Biochemist: The target is a predicted ATPase from Parapedobacter.

Target sequence: MDVQLNKQAIVVTGGPGMGKTSLIEKLGQLGHTCIQESGRHIIQAELKSEGNRLPWADRQGFAEEMFNRAMADYKQALNNHVLTFFDRGLPDIIGYLVLCELPIPDSICSAAKTHRYHPQVFIAPPWHEIYVTDNERKQSFEEAEATYEVMVNVYTQLDYSLIEIPKMPIDERAEFIIEKCSQKNIRK

Starting binder sequence: MPQLLYQISIAIGEAIRAIRSSPGGGSPESKRIVRELKELLEIVRRLFRRAVRRELRRVLRKN

This is the structural model for those sequences.
């Protein structure tokens, strides 16, 4: 079994609505290389091509497309040689399939075991105080909490160590991540 | 099993919000019911965590 390890690939995971997307955007604004998760883009592309690999029509197909994109992003990052922040990783796809109670292909499990990110993974915790949105009906706080629990389990069982991102303003959260990456808690 | 427990947790959360937003949602009886639902939700969350752990252990093949 050939295992690839990219110690410069830093995953940020967690439930939806906990500031993860804004945090990735902030890291990009500060000049860091970031790879955003592709779910919205996949939906838009599939609708334009009149395909049906959508979360509401074919969840398995949607997960496969997320997998294809995540694999391409991982392979591209192997050549970057710079710290790269990933908005979710391959293990998140396994978590999605578990939450949906869908079959988890052996190929996805194998890829998650053999295509490794930095051993320390950042996770955004449930944070009720910031979860208040105009779009609350899209996802409830309970859904976000469940997603968090699944991601803790997936990453832990794949032998990653989770670093919880403190409940702080966005600038301080970004600074926390950067400080952890520089030397004291994440080793190259 | 994890999805069933997940759906139960969502339904409990919806019930809590519906009670709080209803006429009389601030009454002592409504607050008591919400408290009991929150206790049930915590139980369901613990069961959910265990079910997820078991399913992932099976799928990822215990080390």

Structural biologist: Every structure and every effect on binding here is a computational prediction, not a measurement.

Biochemist: Do R45P and R49M together reduce the binder's affinity for the target?

Structural biologist: Yes, they are predicted to reduce it. Both arginines sit in the binder's second helix and form salt bridges, Arg45 with target Glu145 and Arg49 with target Glu149. Both bridges disappear, although Met49 still touches Glu149. Proline may also disturb the helix, since it lacks a backbone amide hydrogen, but the effects can't be separated. The starting binder remains the parent sequence.

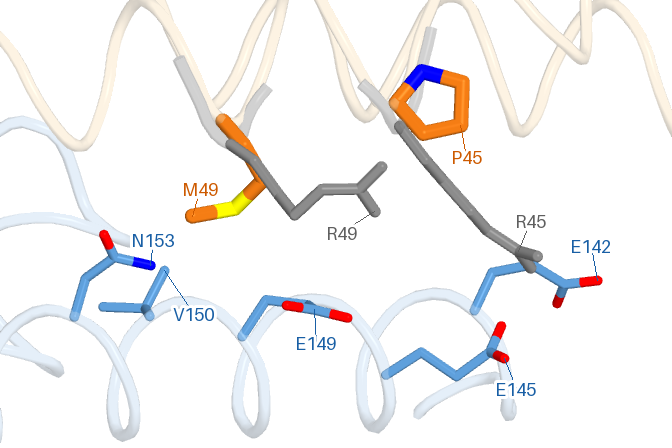
R45P and R49M near target Glu145 and Glu149, with old side chains in gray, new ones in orange and target residues in blue. In every panel, a dashed line is a polar contact in that particular model; the discussion ignores those that don't recur across predictions.

Biochemist: Does the candidate with F48L and V59M lose affinity?

Structural biologist: Yes, predicted affinity falls sharply. In the parent sequence's second helix, Phe48 rests against target Leu99, Ala146, Glu149 and Val150, while Val59 meets target Ile104. The candidate can't be placed reliably on the target, so there are no new contacts to interpret.

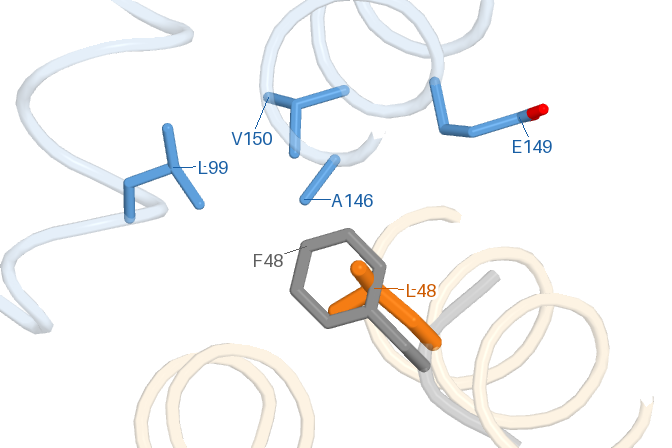
F48L beside target Leu99, Ala146, Glu149 and Val150.

Biochemist: Do R53K and R57H sacrifice binding strength?

Structural biologist: No, modelled strength is preserved. These second-helix positions hydrogen-bond to target Gln157 through backbone atoms before and after, which probably explains the tolerance. Only gains are carried forward, so the parent sequence stays.

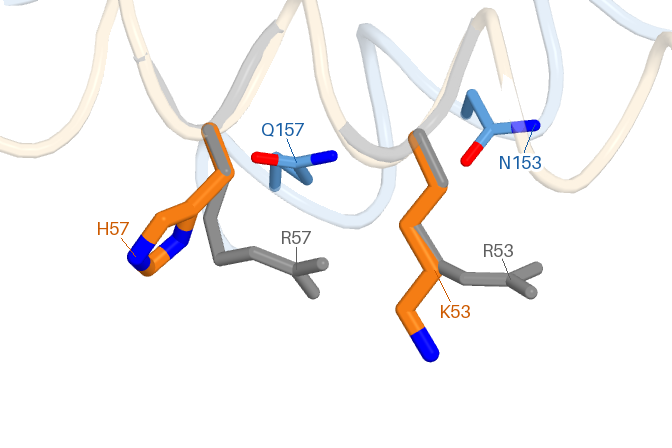
R53K and R57H near target Asn153 and Gln157.

Biochemist: Does F48M favour binding or disfavour it?

Structural biologist: It is predicted to disfavour it. Methionine keeps the contact with target Ala146 but loses Leu99, Glu149 and Val150. A flexible hydrophobic chain apparently can't cover this patch as a broad aromatic ring does.

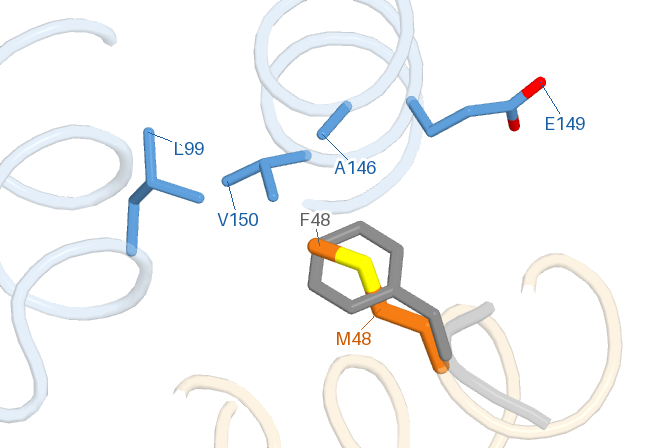
F48M facing target Leu99, Ala146, Glu149 and Val150.

Biochemist: Do S9A and L56I reduce affinity?

Structural biologist: No, they raise the computed affinity, and both enter the parent sequence. In the second helix, Ile56 keeps leucine's contacts with target Val98, Asn153 and Val154 and adds Gln157. In the first helix, Ala9 only grazes target Glu142, as serine did. Isoleucine may fit more closely and alanine may steady its helix, but neither can be credited alone.

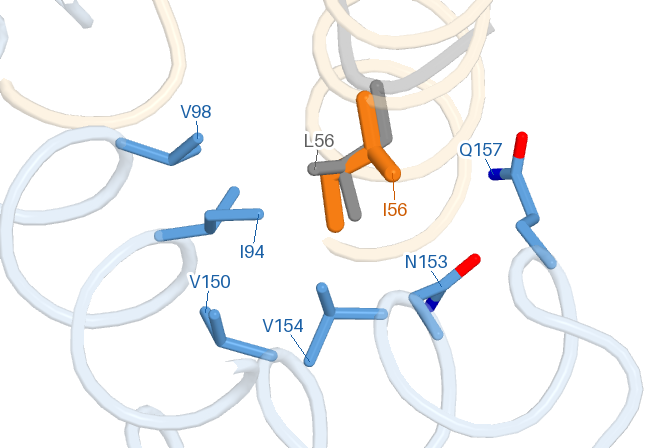
L56I among target Val98, Asn153, Val154 and Gln157.

Biochemist: Does the candidate with P2N and F48L lose affinity?

Structural biologist: Yes, a loss is predicted. Asn2, at the start of the binder's first helix, gains a backbone hydrogen bond with target Glu101. Leu48, however, gives up the ring's contacts and merely brushes target Ala146. Given the result for F48M, losing phenylalanine is the likelier cause.

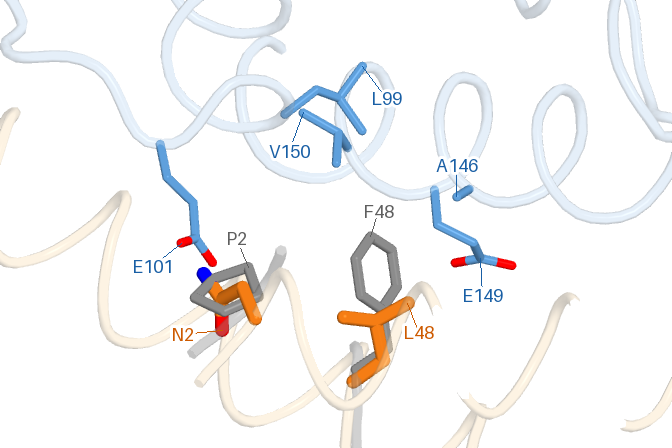
P2N and F48L with target Leu99, Glu101, Ala146 and Val150.

Biochemist: Do I10Q and R53H sacrifice binding strength?

Structural biologist: No, predicted strength holds about level. In the first helix, Gln10 lies against target Glu142, which isoleucine hardly reached. Binder His53 adds packing and further hydrogen bonding with target Gln157. The extra contacts bring no clear gain, and neither substitution is kept.

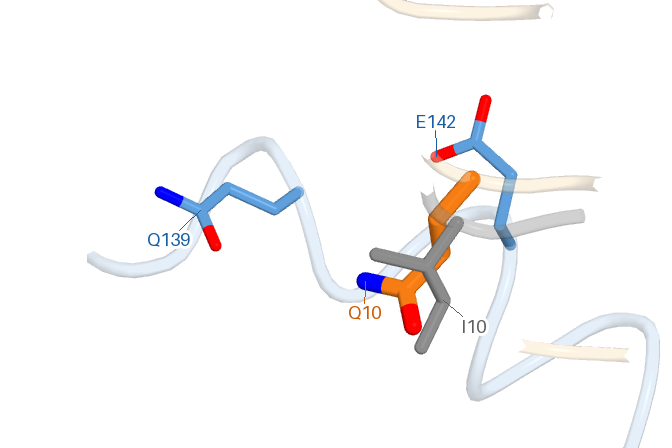
I10Q beside target Gln139 and Glu142.

Biochemist: Does R53Q favour binding or disfavour it?

Structural biologist: Neither, it seems from the prediction. The backbone hydrogen bond with target Gln157 persists, again suggesting that the side chain at binder position 53 matters little.

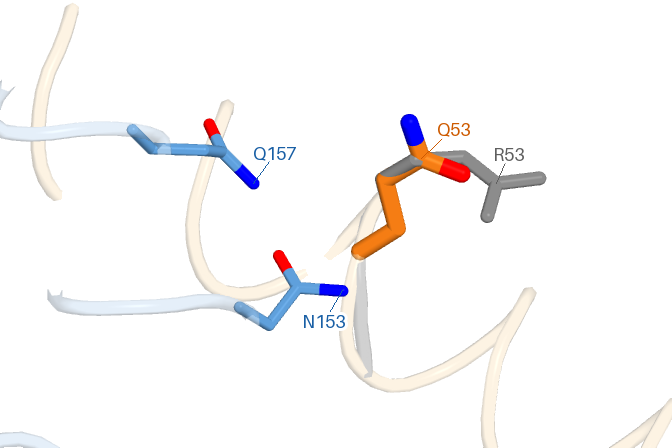
R53Q near target Asn153 and Gln157.

Biochemist: Do I56W and K62L reduce affinity?

Structural biologist: Yes, the predicted reduction is large, and the candidate has no dependable bound arrangement. Tryptophan may be too bulky for the space Ile56 fills among target Val98, Asn153, Val154 and Gln157. Leucine also can't form the salt bridge that Lys62, in the binder's tail, makes with target Asp106. Either could be responsible.

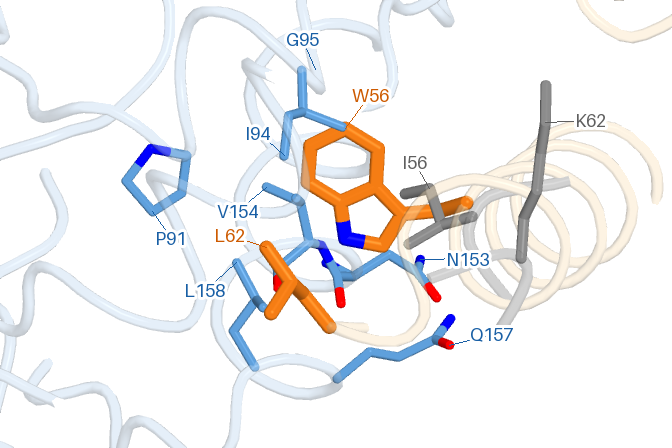
I56W and K62L laid onto the parent sequence's pose, near target Ile94, Asn153, Val154 and Gln157.

Biochemist: Does the R45K candidate lose affinity?

Structural biologist: No, affinity is expected to be preserved. Lysine retains the positive charge and the salt bridge with target Glu145. With nothing gained, the parent sequence keeps arginine.

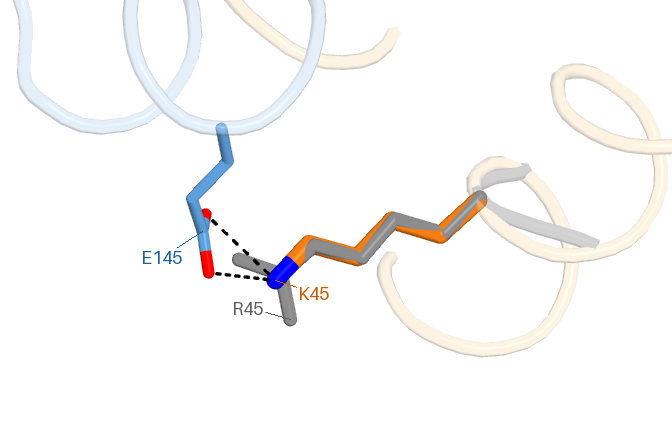
R45K opposite target Glu145.

Biochemist: Does P2I sacrifice binding strength?

Structural biologist: No, predicted strength improves, and Ile2 joins the parent sequence. Proline made no lasting contact, whereas isoleucine nestles against target Leu99 and Glu101 and has a backbone hydrogen bond with the latter. Neighbouring binder Gln3 gains a hydrogen bond to the backbone of target Leu99 and contact with Cys100. The hydrophobic side chain plausibly helps seat this end of the helix.

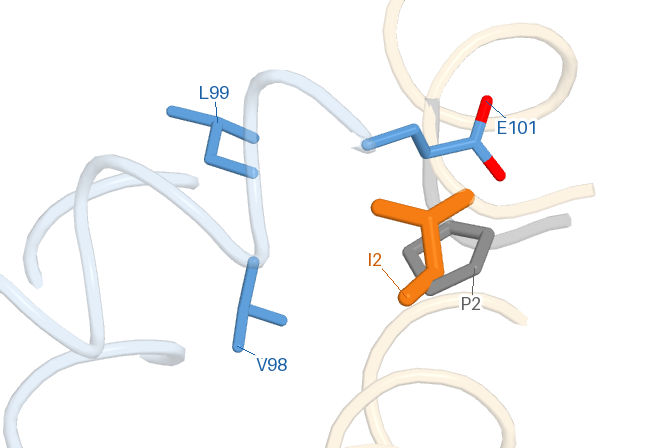
P2I beside target Val98, Leu99 and Glu101.

Biochemist: Does I10V favour binding or disfavour it?

Structural biologist: Neither, as modelled. Ile10 touches target Glu143 in the current parent sequence, and the shorter valine touches Gln139 instead. It looks like an even trade, so isoleucine stays.

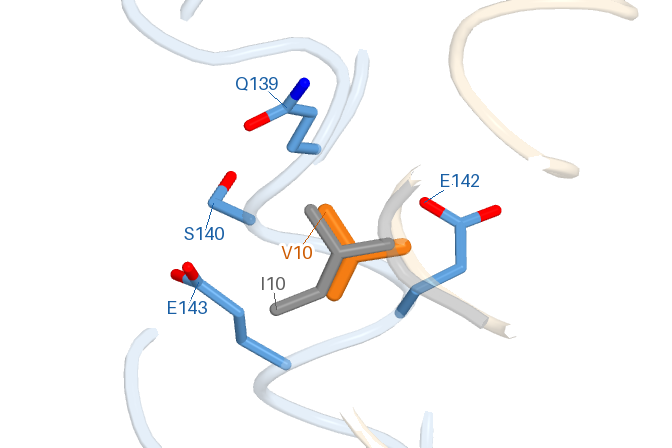
I10V near target Gln139, Ser140, Glu142 and Glu143.

Biochemist: Does E42R reduce affinity?

Structural biologist: No, it leaves predicted affinity as it is, and isn't kept. A positive charge might seem suited to this glutamate-rich site, but neither side chain at this second-helix position consistently reaches the target.

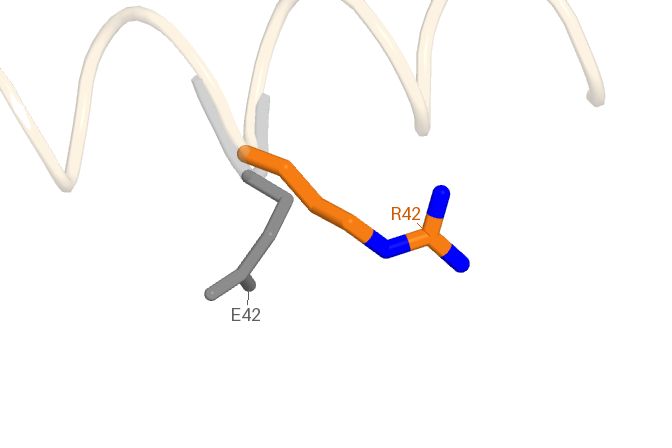
E42R, with no target residue close enough to be drawn.

Biochemist: Does the candidate with Q3W and A9K lose affinity?

Structural biologist: Yes, computed affinity is lost. Binder Trp3 adds contact with target Arg59 but forfeits glutamine's hydrogen bond to the Leu99 backbone. Binder Lys9 gains a salt bridge with target Glu145 and touches Ala146. The missing hydrogen bond, or the cost of accommodating larger residues, may outweigh those additions.

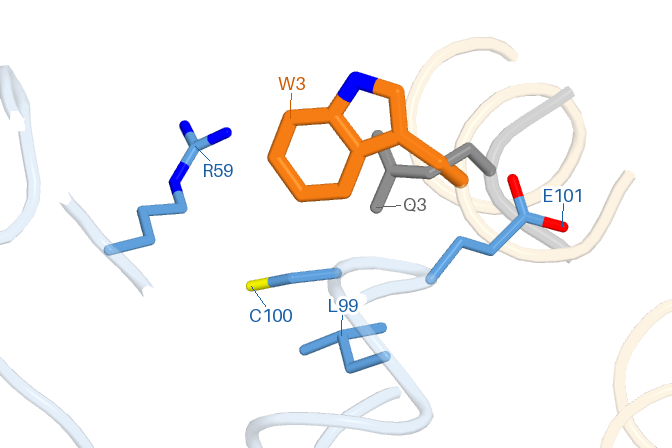
Q3W among target Arg59, Leu99, Cys100 and Glu101.

Biochemist: Does F48G sacrifice binding strength?

Structural biologist: Yes, a great deal of it, in the prediction. Without a side chain, position 48 loses its hold on target Leu99, Ala146 and Val150. Binder Ile2 also parts from target Leu99, and binder Tyr6 from target Glu143. That suggests the ring supports the wider interface, though glycine may loosen the helix too.

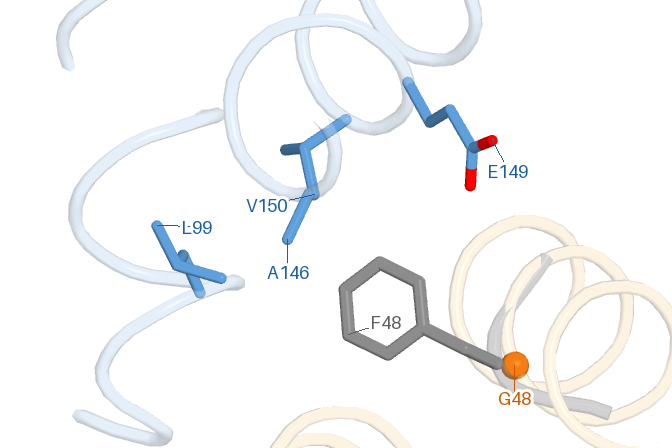
F48G opposite target Leu99, Ala146, Glu149 and Val150.

Biochemist: Do R53N and I56T favour binding or disfavour it?

Structural biologist: Neither, by the prediction, so the parent sequence stands. Binder Thr56 keeps target Val154 and Gln157 but loses Val98 and Asn153, while binder Asn53 adds a hydrogen bond to Gln157. Threonine, branched like isoleucine, may be an adequate stand-in, or the substitutions may offset each other.

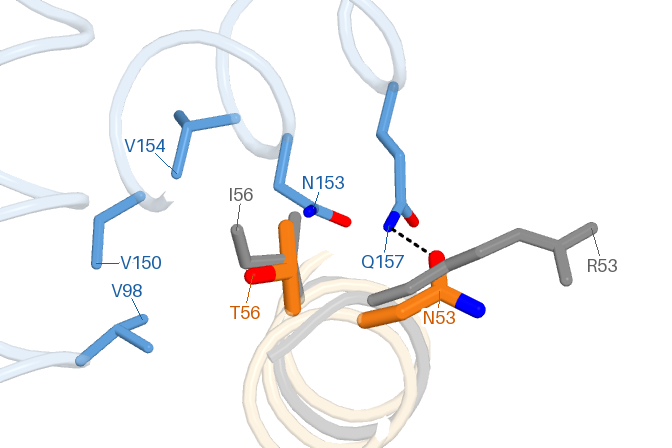
R53N and I56T near target Val98, Asn153, Val154 and Gln157.

Biochemist: Does A9H reduce affinity?

Structural biologist: Yes, it reduces the modelled affinity. Histidine leans on target Glu142, which alanine only skimmed, and hydrogen-bonds to Glu145, so the contacts don't explain the loss. Together with the candidate containing A9K, it hints that binder position 9 is better kept small.

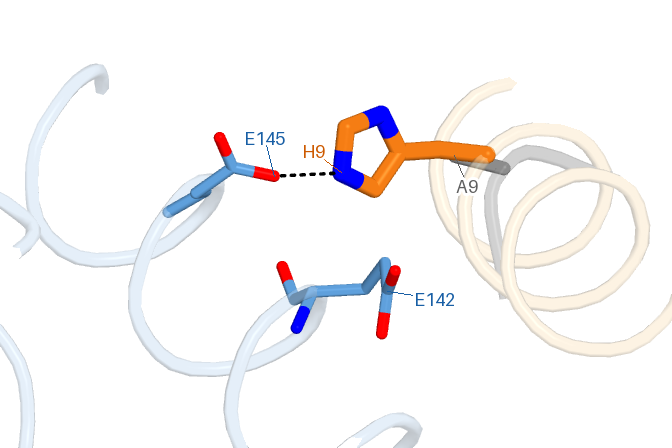
A9H beside target Glu142 and Glu145.

Biochemist: Does the candidate with Y6K and R45F lose affinity?

Structural biologist: No, it is predicted to gain affinity, and both substitutions are kept. In the first helix, Lys6 gives up tyrosine's contact with target Leu99, retains Glu143 and Ala146, and forms a salt bridge with Glu143. Binder Phe45 loses arginine's bridge to target Glu145 but spreads across Glu142, Glu145 and Ala146, and binder Leu41 now reaches Glu142. Some contacts elsewhere go, including binder Arg61's bridge to target Asp106. Lysine probably suits the local charge, and the ring the glutamates' nonpolar stems, but their shares are unknown.

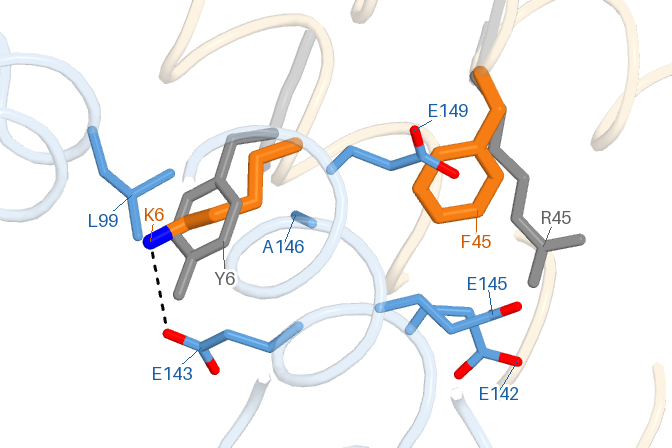
Y6K and R45F with target Glu142, Glu143, Glu145 and Ala146.

Biochemist: Which sequence comes out best overall?

Structural biologist: The one carrying P2I, Y6K, S9A, R45F and L56I. It is predicted to bind far better than the starting binder, and its interface is modelled with confidence.

Final binder sequence: MIQLLKQIAIAIGEAIRAIRSSPGGGSPESKRIVRELKELLEIVFRLFRRAVRREIRRVLRKN

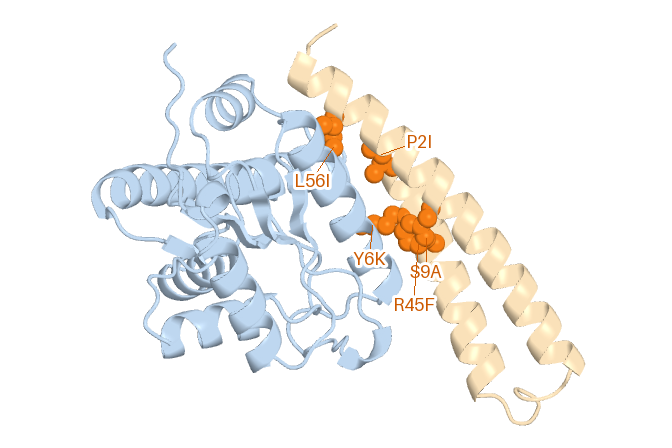
The whole final complex, with the target in pale blue, the binder in pale orange and the side chains that differ from the start as orange spheres.

Biochemist: What does this target want from a binder?

Structural biologist: Most clearly, the predictions favour phenylalanine at binder position 48, covering target Leu99, Ala146, Glu149 and Val150. Every candidate that replaces it fares worse. They also favour isoleucine at position 2 against target Leu99 and Glu101, with binder Gln3 alongside to hydrogen-bond to the target backbone.

On the evidence of paired substitutions, they favour a medium-sized branched residue at binder position 56, near target Val154 and Gln157, and a small one at position 9. Along the target's acidic helix, they favour binder Lys6 pairing with Glu143 in combination with binder Phe45 lying over Glu142, Glu145 and Ala146. Binder positions 10, 42, 53 and 57 tolerate the substitutions tried.

The predictions argue against leucine, methionine or glycine at 48 and histidine at 9. Less certainly, because each came with another substitution, they argue against proline within the second helix, lysine at 9 and tryptophan at 3 or 56. Extra polar contacts alone are no sure route to stronger predicted binding.